An antibody aimed at this site on a DUF5615 domain-containing protein, from the Bacteroidota/Chlorobiota group, faced a mixed chemical problem. Nonpolar helical surface lay alongside acidic, basic and amide side chains. Covering the nonpolar part releases water at little cost, but burying a charge is expensive unless a partner replaces the water it loses.

The target sequence, possibly a single domain of the protein: MKILLDENLPKKLKADFGTEHEVKTVRDMGWLGKKNGEILGLIVFNGFDYFVTIDKNLRFQQNLDRIELKIFLLLAKNNRRETLQVLVEKIKERIQEGNLQKLNEIS

The starting antibody Fv: VH: QVQLQESGAEVMKPGASVKISCKATGYTITEGLMEWVKQRPGHGLEWIGEINVGFDYIYYNEKFKGKATFTADTSSNTAYMQLSSLTSEDSAVYYCARVKDGTTYWGQGTTLTVSS VL: DIELTQSPATLSVTPGDSVSLSCRASQSVYNLLHWYQQKSHESPRLLIKYASKLLSGIPSRFSGSGSGTDFTLSINSVETEDFGMYFCQQVLSYPFTFGGGTKLEIK

Predicted structure:
Amino acid sequence: MKILLDENLPKKLKADFGTEHEVKTVRDMGWLGKKNGEILGLIVFNGFDYFVTIDKNLRFQQNLDRIELKIFLLLAKNNRRETLQVLVEKIKERIQEGNLQKLNEIS
Amino acid sequence: QVQLQESGAEVMKPGASVKISCKATGYTITEGLMEWVKQRPGHGLEWIGEINVGFDYIYYNEKFKGKATFTADTSSNTAYMQLSSLTSEDSAVYYCARVKDGTTYWGQGTTLTVSS
Amino acid sequence: DIELTQSPATLSVTPGDSVSLSCRASQSVYNLLHWYQQKSHESPRLLIKYASKLLSGIPSRFSGSGSGTDFTLSINSVETEDFGMYFCQQVLSYPFTFGGGTKLEIK
């Protein structure tokens, strides 16, 4: 599966997904400073399956049904890797189970 | 099967208002978004706007602000579009369409005729 | 608004001919472009989403290509049920505009 991490997540979080998934960040893709509509087009063009964010103000919420992207919203007290690693394991379990909605809250 | 059943054809006088219904079966209208499209001969297809009932979100094409109003009734699984202050320019076929994962599912269209 | 220009306006062909319909956007829409068919007295039917993704149930003689500003719908060996109108739509940014259409008609 191809996973995009939002720009405010720790870079080392990529490794916590293991090797079963292709994980990129908004920074890895060179998409910093692009408008939400531009990033949405690039997400679709590059074939990402999932977007992971901690930001409750979802950048694509109005357009979710127009694309095949699913979102994982991490409900955490902070964005430290140590806090988020547990949630990444839950994401991996949810992907393997296959019972996902467009927006999936992980806590 | 997703199906959208629109209300029947309408003949209206200038200045009136009309409410077009779009009843959904095969899914719940809180799952995905509904868009509305106008088609006149010689003017092609015009996107009016969209409603996402599940996220409580509406967007109107600026051209149709003040003309079109979207509502929904989840108990009857029906979306509505009201057109106000009708003129002959509002004579058209109006479609509702569901959008889910980029796939669209269209109603059969409602013909509106506005004549004096 | 993003303007979509379809050409030609009318294309007259004999069944069995192969054709290409053009859609050009006034600015890049990446691959966020859909193709619709509309037969006389019918609703539009989605053929292709995201420039090249053929929907289930659409005959394989239909294909889409392009990205950015230039897009093509191709029909290999036109059949009699293919005559009608063809529209492109961009879904990158509001309002989600349609092209003016190409009429495919029997010669």

Nothing was tested at the bench; every structure and every effect on binding was a model's prediction. Residues are numbered sequentially along each chain, without an antibody numbering scheme. Each mutant was made from, and compared with, the best design up to that point, called the parent sequence.

## Mutant 1: light-chain N31W

Light-chain N31, in CDR-L1, rested against target F45 and was replaced with tryptophan. The change was computed to be unfavorable, and the mutant could not be placed reliably on the target. A large ring beside a phenylalanine can look attractive, but there may have been too little room for one.

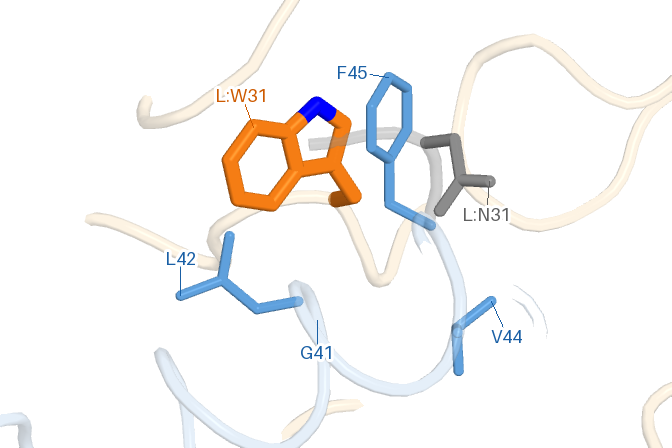
Light-chain N31W near target G41, L42, V44 and F45, with the old side chain in gray, the new one in orange and target residues in blue. The close-ups each come from a single predicted structure, whose polar contacts are dashed; some don't hold up in repeat predictions, and the text doesn't count them.

## Mutant 2: light-chain L92R

In CDR-L3, L92 only grazed target G37 and G41. With arginine there, the modelled interaction was essentially unchanged. R92 found no lasting partner, while heavy-chain E50 gained a hydrogen bond to target N63 and heavy-chain N52 lost one to target D65. The position seemed peripheral, and the parent sequence was retained.

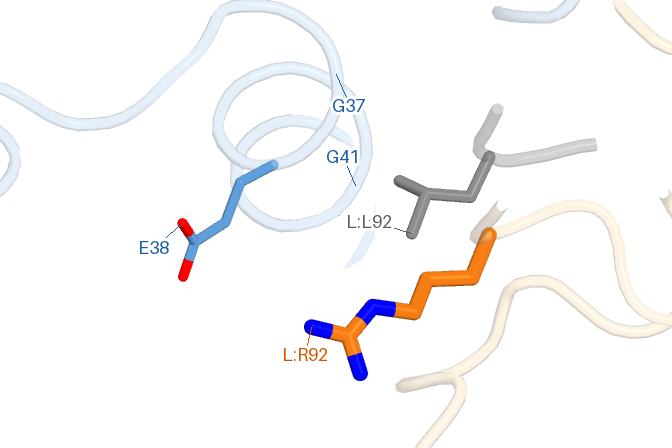
Light-chain L92R beside target G37, E38 and G41.

## Mutant 3: light-chain Y30M and L32F

Both mutations fell in CDR-L1, where Y30 lay against target G41 and L42, and L32 against target G41 and V44. The modelled interaction got weaker, with no dependable binding geometry. Glycine leaves a shallow space on a helix, and swapping both side chains covering it may have spoiled the fit, although neither mutation could be blamed individually.

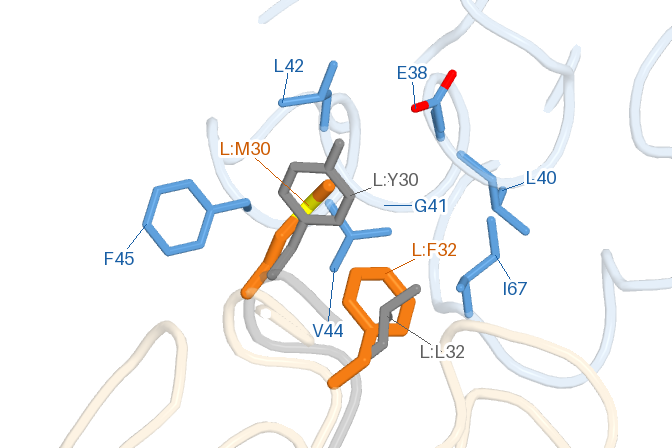
Light-chain Y30M and L32F with target E38, L40, G41, L42, V44, F45 and I67.

## Mutant 4: heavy-chain V99Q and light-chain K49N

Heavy-chain V99, in CDR-H3, touched target R66, and the light-chain framework residue K49 formed a salt bridge with target E68. Replacing both with amides was computed to be unfavorable and left the arrangement of the complex uncertain. The loss of a compact nonpolar neighbor for the arginine, or of a countercharge for the glutamate, could have been responsible.

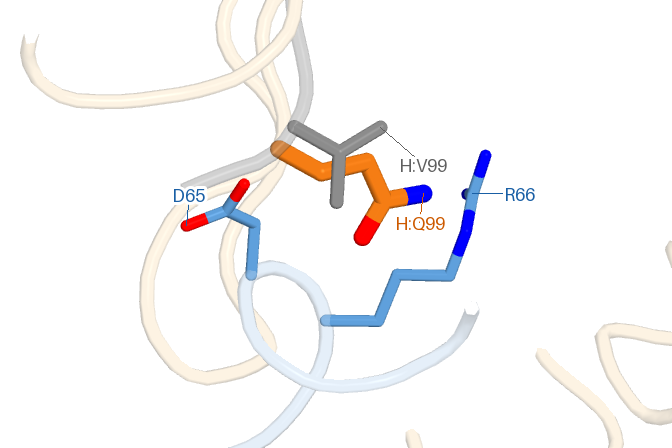
Heavy-chain V99Q next to target D65 and R66.

## Mutant 5: heavy-chain V99G and light-chain K53M

Here heavy-chain V99 gave up the side chain that met target R66, and methionine replaced light-chain K53, the CDR-L2 lysine that also paired with target E68. A weaker modelled interaction followed, and no placement was convincing. Methionine has roughly lysine's reach without its charge, while glycine could have left a gap and loosened CDR-H3. The two effects could not be separated.

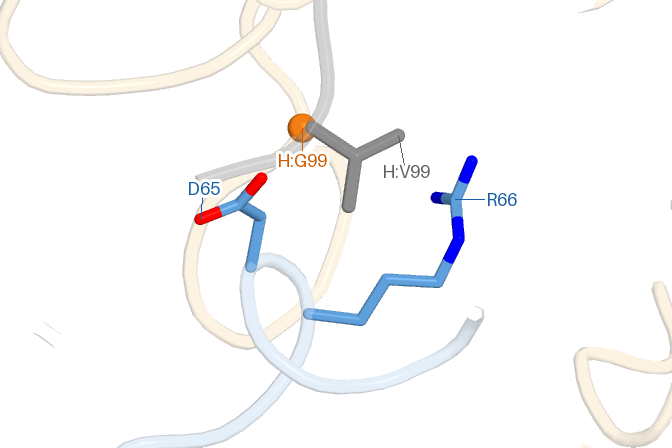
Heavy-chain V99G with target D65 and R66.

## Mutant 6: heavy-chain L33Q and light-chain Y30W

Heavy-chain L33, in CDR-H1, leaned on target D65 and R66, while light-chain Y30 covered target G41 and L42. The pair of mutations was computed to be unfavorable, and the model settled on no trustworthy complex. Glutamine may have been a poorer cover for the carbon portions of the charged side chains, or tryptophan too broad for the tyrosine's place.

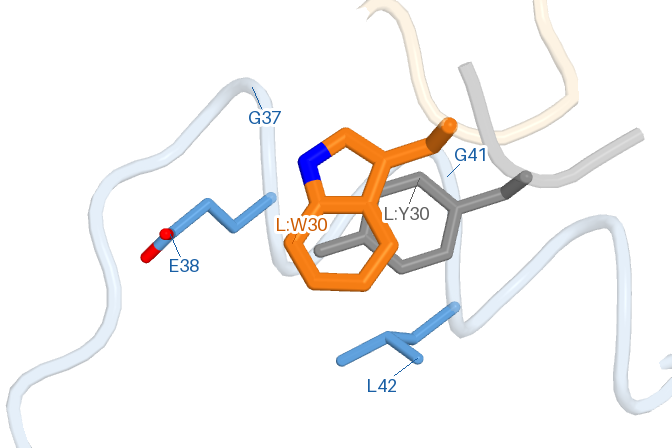
Light-chain Y30W facing target G37, E38, G41 and L42.

## Mutant 7: heavy-chain D101N and light-chain K53T

Heavy-chain D101, in CDR-H3, made a main-chain hydrogen bond with target D65, touched target E68 and formed a salt bridge with target K102. Light-chain K53 paired with target E68. With both neutralized, the modelled interaction got weaker and the binding mode became unclear. Asparagine preserves aspartate's size, which suggested that the removal of one or both ion pairs mattered.

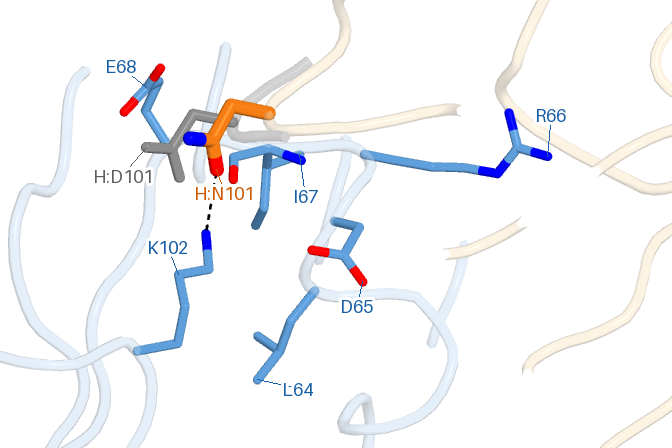
Heavy-chain D101N among target L64, D65, R66, I67, E68 and K102.

## Mutant 8: heavy-chain Y57R

Y57, in CDR-H2, sat against target Q62. Its replacement by arginine was computed to be favorable, and this mutant became the parent sequence. R57 kept the contact and added a hydrogen bond to the backbone of target Q62, something a long, flexible donor is well suited to do. That bond may have helped, but the balance was not simple: heavy-chain K100 lost its salt bridge with target D65, and light-chain Y50 lost its hydrogen bond to the backbone of target I67.

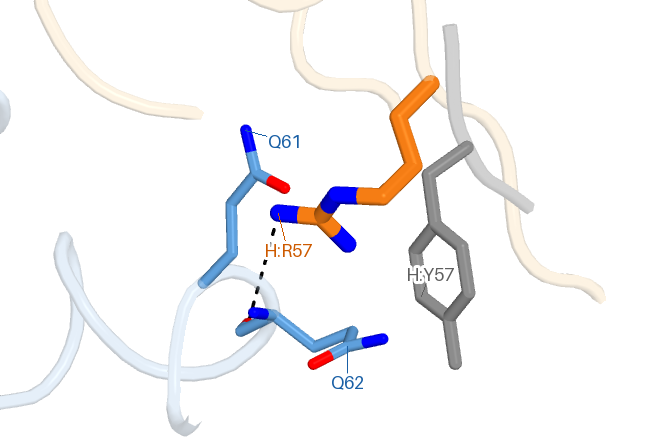
Heavy-chain Y57R alongside target Q61 and Q62.

## Mutant 9: heavy-chain R57F and light-chain F96V

Phenylalanine replaced heavy-chain R57, which touched and hydrogen-bonded to target Q62, and valine replaced light-chain F96, a CDR-L3 ring lying against target R66. The modelled interaction stayed about level, so the parent sequence stood. F57 still touched target Q62 without the hydrogen bond, and V96 hardly reached target R66. Either both lost interactions were dispensable, or one mutation offset the other.

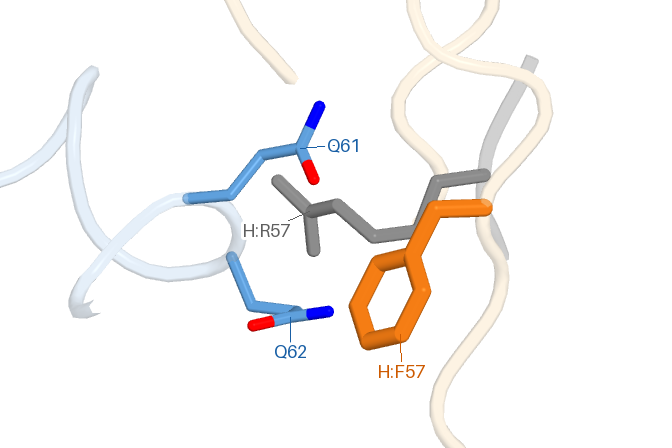
Heavy-chain R57F near target Q61 and Q62.

## Mutant 10: heavy-chain L33H and light-chain Y30T

In this parent sequence, heavy-chain L33 contacted target D65, and light-chain Y30 lay over target E38 and G41, hydrogen-bonding to the glutamate. The modelled interaction got much weaker when both were changed, and no credible complex emerged. Threonine probably could not match tyrosine's reach, and histidine put a polar ring in place of leucine. Every mutant altering either position had so far lost ground, though always with a second mutation present.

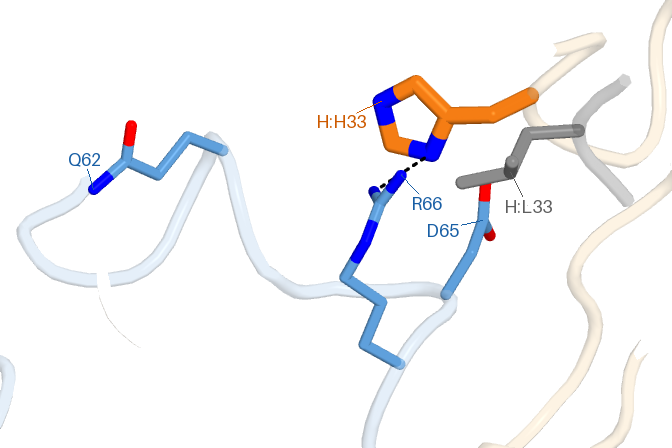
Heavy-chain L33H with target Q62, D65 and R66.

## Mutant 11: heavy-chain G32N and light-chain N31T

Heavy-chain G32, in CDR-H1, made only marginal contact with target D65, and light-chain N31 now met both target V44 and F45. Mutating the two strengthened the modelled interaction, and both mutations were carried forward. N32 pressed against target D65 and hydrogen-bonded to it, while T31 kept the contact with target F45.

Heavy-chain L33 gained a backbone hydrogen bond to target D65, heavy-chain V99 came into contact with the same residue, and light-chain Y50 recovered its bond to the backbone of target I67. Heavy-chain N52 lost its bond to target D65, and light-chain L92 its contact with target G37. Fuller enclosure of the aspartate was a plausible cause, but the small threonine may also have contributed.

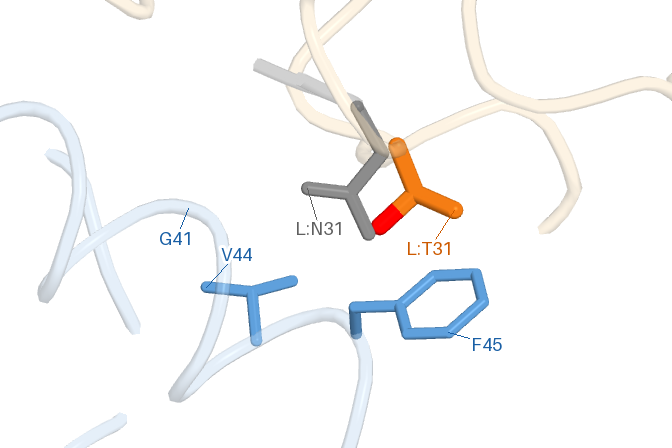
Light-chain N31T beside target G41, V44 and F45.

## Mutant 12: heavy-chain L33N and F55N

L33 touched target D65 and made a backbone hydrogen bond to it, while F55, in CDR-H2, rested on target Q61. Two asparagines in their place were computed to be unfavorable. N33 kept the hydrogen bond but lost the packing, and N55 scarcely met target Q61. Light-chain contacts shifted both ways, including the loss of the Y94 hydrogen bond to target N63. The result suggested that even polar target residues can benefit from nonpolar cover.

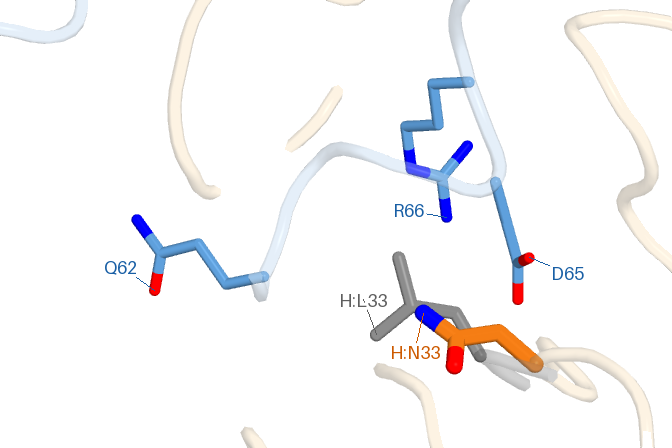
Heavy-chain L33N close to target Q62, D65 and R66.

## Mutant 13: heavy-chain G102E and light-chain F96Y

Heavy-chain G102, in CDR-H3, shared a main-chain hydrogen bond with target D65, and light-chain F96 flanked target R66. The double mutation was computed to be strongly unfavorable, with no reliable placement of the antibody. Glutamate brought bulk and negative charge toward an aspartate, and the tyrosine hydroxyl may have crowded the arginine; either could have done the damage.

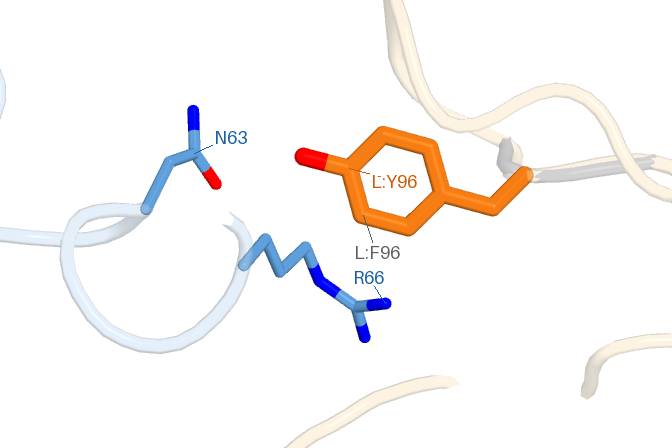
Light-chain F96Y, overlaid on the earlier design's pose, with target N63 and R66.

## Mutant 14: heavy-chain D101E

This mutation lengthened by one methylene the aspartate that bonded to the main chain of target D65, touched target E68 and paired with target K102. The modelled interaction got weaker. E101 preserved the first two contacts but lost the salt bridge. Heavy-chain V99 also drew away from target D65, and light-chain Y94 lost its bond to target N63. Negative charge alone was apparently insufficient, and the carboxylate had to sit at the proper distance.

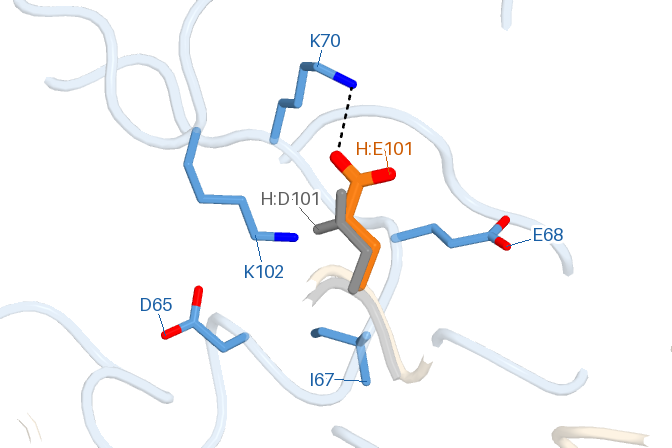
Heavy-chain D101E with target D65, I67, E68, K70 and K102.

## Mutant 15: heavy-chain G102K

Lysine was substituted for the glycine whose main chain bonded to that of target D65. The modelled interaction became far weaker, and the complex was no longer well defined. Since mutants with either charge here fared badly, the likelier explanation was a lack of room for a long side chain, or a loop conformation that needed glycine.

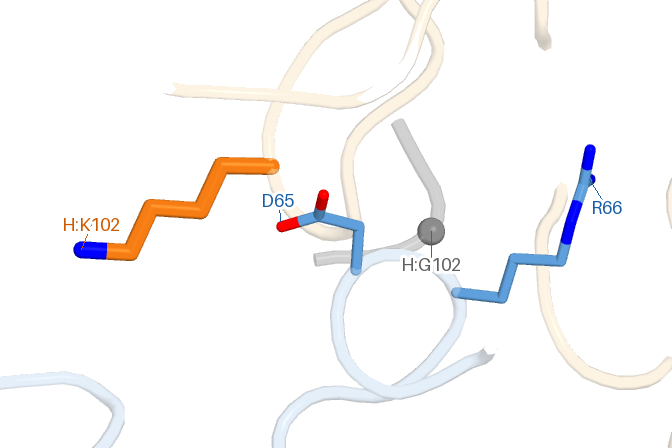
Heavy-chain G102K, superimposed on the earlier design's pose, near target D65 and R66.

## Mutant 16: heavy-chain N52P and D101I

N52, in CDR-H2, now only brushed target Q61 and Q62, whereas D101 engaged target D65, E68 and K102. Changing both was computed to be highly unfavorable, and the model could not position the antibody with confidence. Isoleucine cannot form the salt bridge, and proline may have distorted CDR-H2 despite the old residue's sparse contacts.

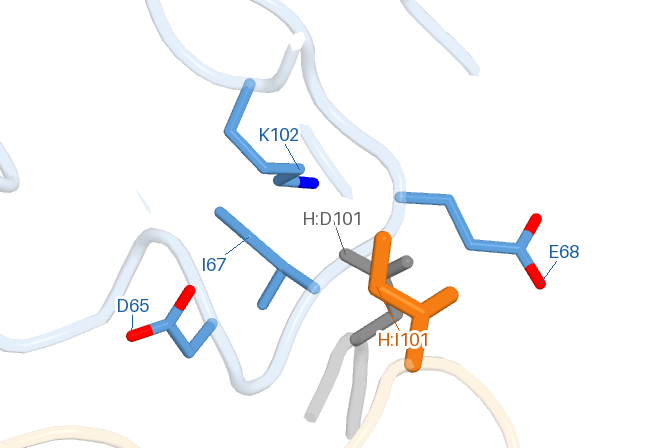
Heavy-chain D101I amid target D65, I67, E68 and K102.

## Mutant 17: heavy-chain D101Y

An aromatic ring took the place of the aspartate that contacted target D65, E68 and K102. This made the modelled interaction much weaker. Y101 lay against target E68 and K102, but both the salt bridge and the main-chain hydrogen bond were gone. Heavy-chain N32 and F55 and light-chain Y50 lost packing, which new contacts from light-chain L32 and Y94 apparently did not repay. The ring probably displaced the loop, a disruption that glutamate had largely avoided.

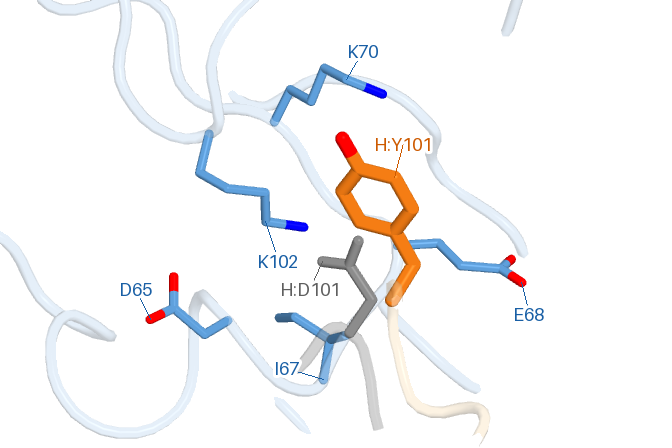
Heavy-chain D101Y next to target D65, I67, E68, K70 and K102.

## Mutant 18: light-chain L32M and F96V

L32 covered target G41 and V44, and F96 lay against target R66. Methionine and valine at these positions were computed to be favorable, and both were kept. M32 held the leucine's contacts and extended to target I67. V96 made little contact with target R66, but light-chain V91 now met that arginine. A flexible, unbranched side chain may have filled the nonpolar patch better, although neither mutation was tried alone.

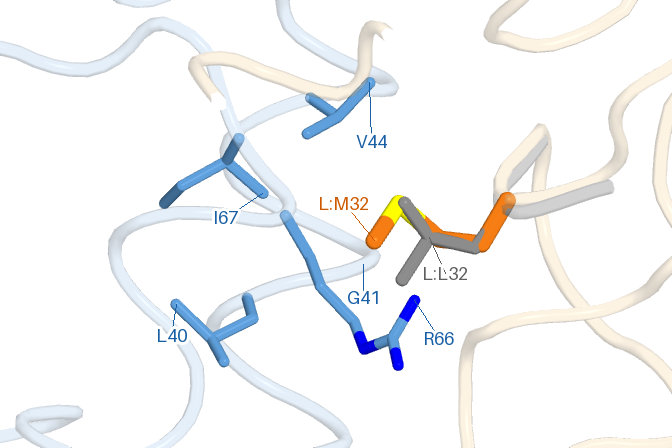
Light-chain L32M with target L40, G41, V44, R66 and I67.

## What the predictions favored

Mutant 18 was the best design overall, combining heavy-chain G32N and Y57R with light-chain N31T, L32M and F96V. Its interface was predicted with confidence, and its modelled interaction was far stronger than that of the starting antibody.

The final sequence: VH: QVQLQESGAEVMKPGASVKISCKATGYTITENLMEWVKQRPGHGLEWIGEINVGFDRIYYNEKFKGKATFTADTSSNTAYMQLSSLTSEDSAVYYCARVKDGTTYWGQGTTLTVSS VL: DIELTQSPATLSVTPGDSVSLSCRASQSVYTMLHWYQQKSHESPRLLIKYASKLLSGIPSRFSGSGSGTDFTLSINSVETEDFGMYFCQQVLSYPVTFGGGTKLEIK

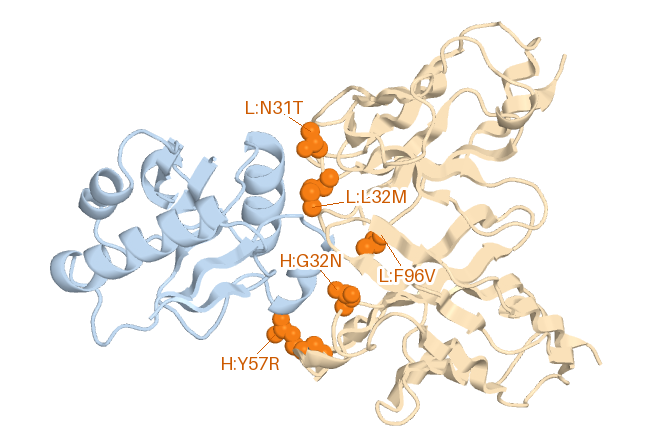
The whole final complex, with the target in pale blue, the antibody in pale orange and side chains that differ from the start as orange spheres.

At target D65, the predictions favored close enclosure: main-chain hydrogen bonds from heavy-chain D101 and G102, a small hydrogen-bonding side chain at heavy-chain 32, and nonpolar cover from heavy-chain L33 and V99. Target R66 was held by salt bridges from heavy-chain E35 and E50, which were never varied, and by aliphatic neighbors. Target K102 was best served by the short aspartate at heavy-chain 101, and target E68 by light-chain K49 and K53, though those lysines were changed only alongside other mutations.

Across target G41, V44, F45 and I67, the favored light-chain combination was tyrosine at 30, a small residue at 31 and a flexible nonpolar one at 32. Near target Q61 and Q62, it was heavy-chain F55 and R57, although the arginine made no steady contact in the final model.

The predictions argued against long side chains at heavy-chain 102, replacing heavy-chain D101 even with glutamate, and tryptophan at light-chain 31. Less certainly, because the mutations came in pairs, they also disfavored neutralizing the two light-chain lysines, replacing light-chain Y30, and making heavy-chain 33, 55 or 99 polar.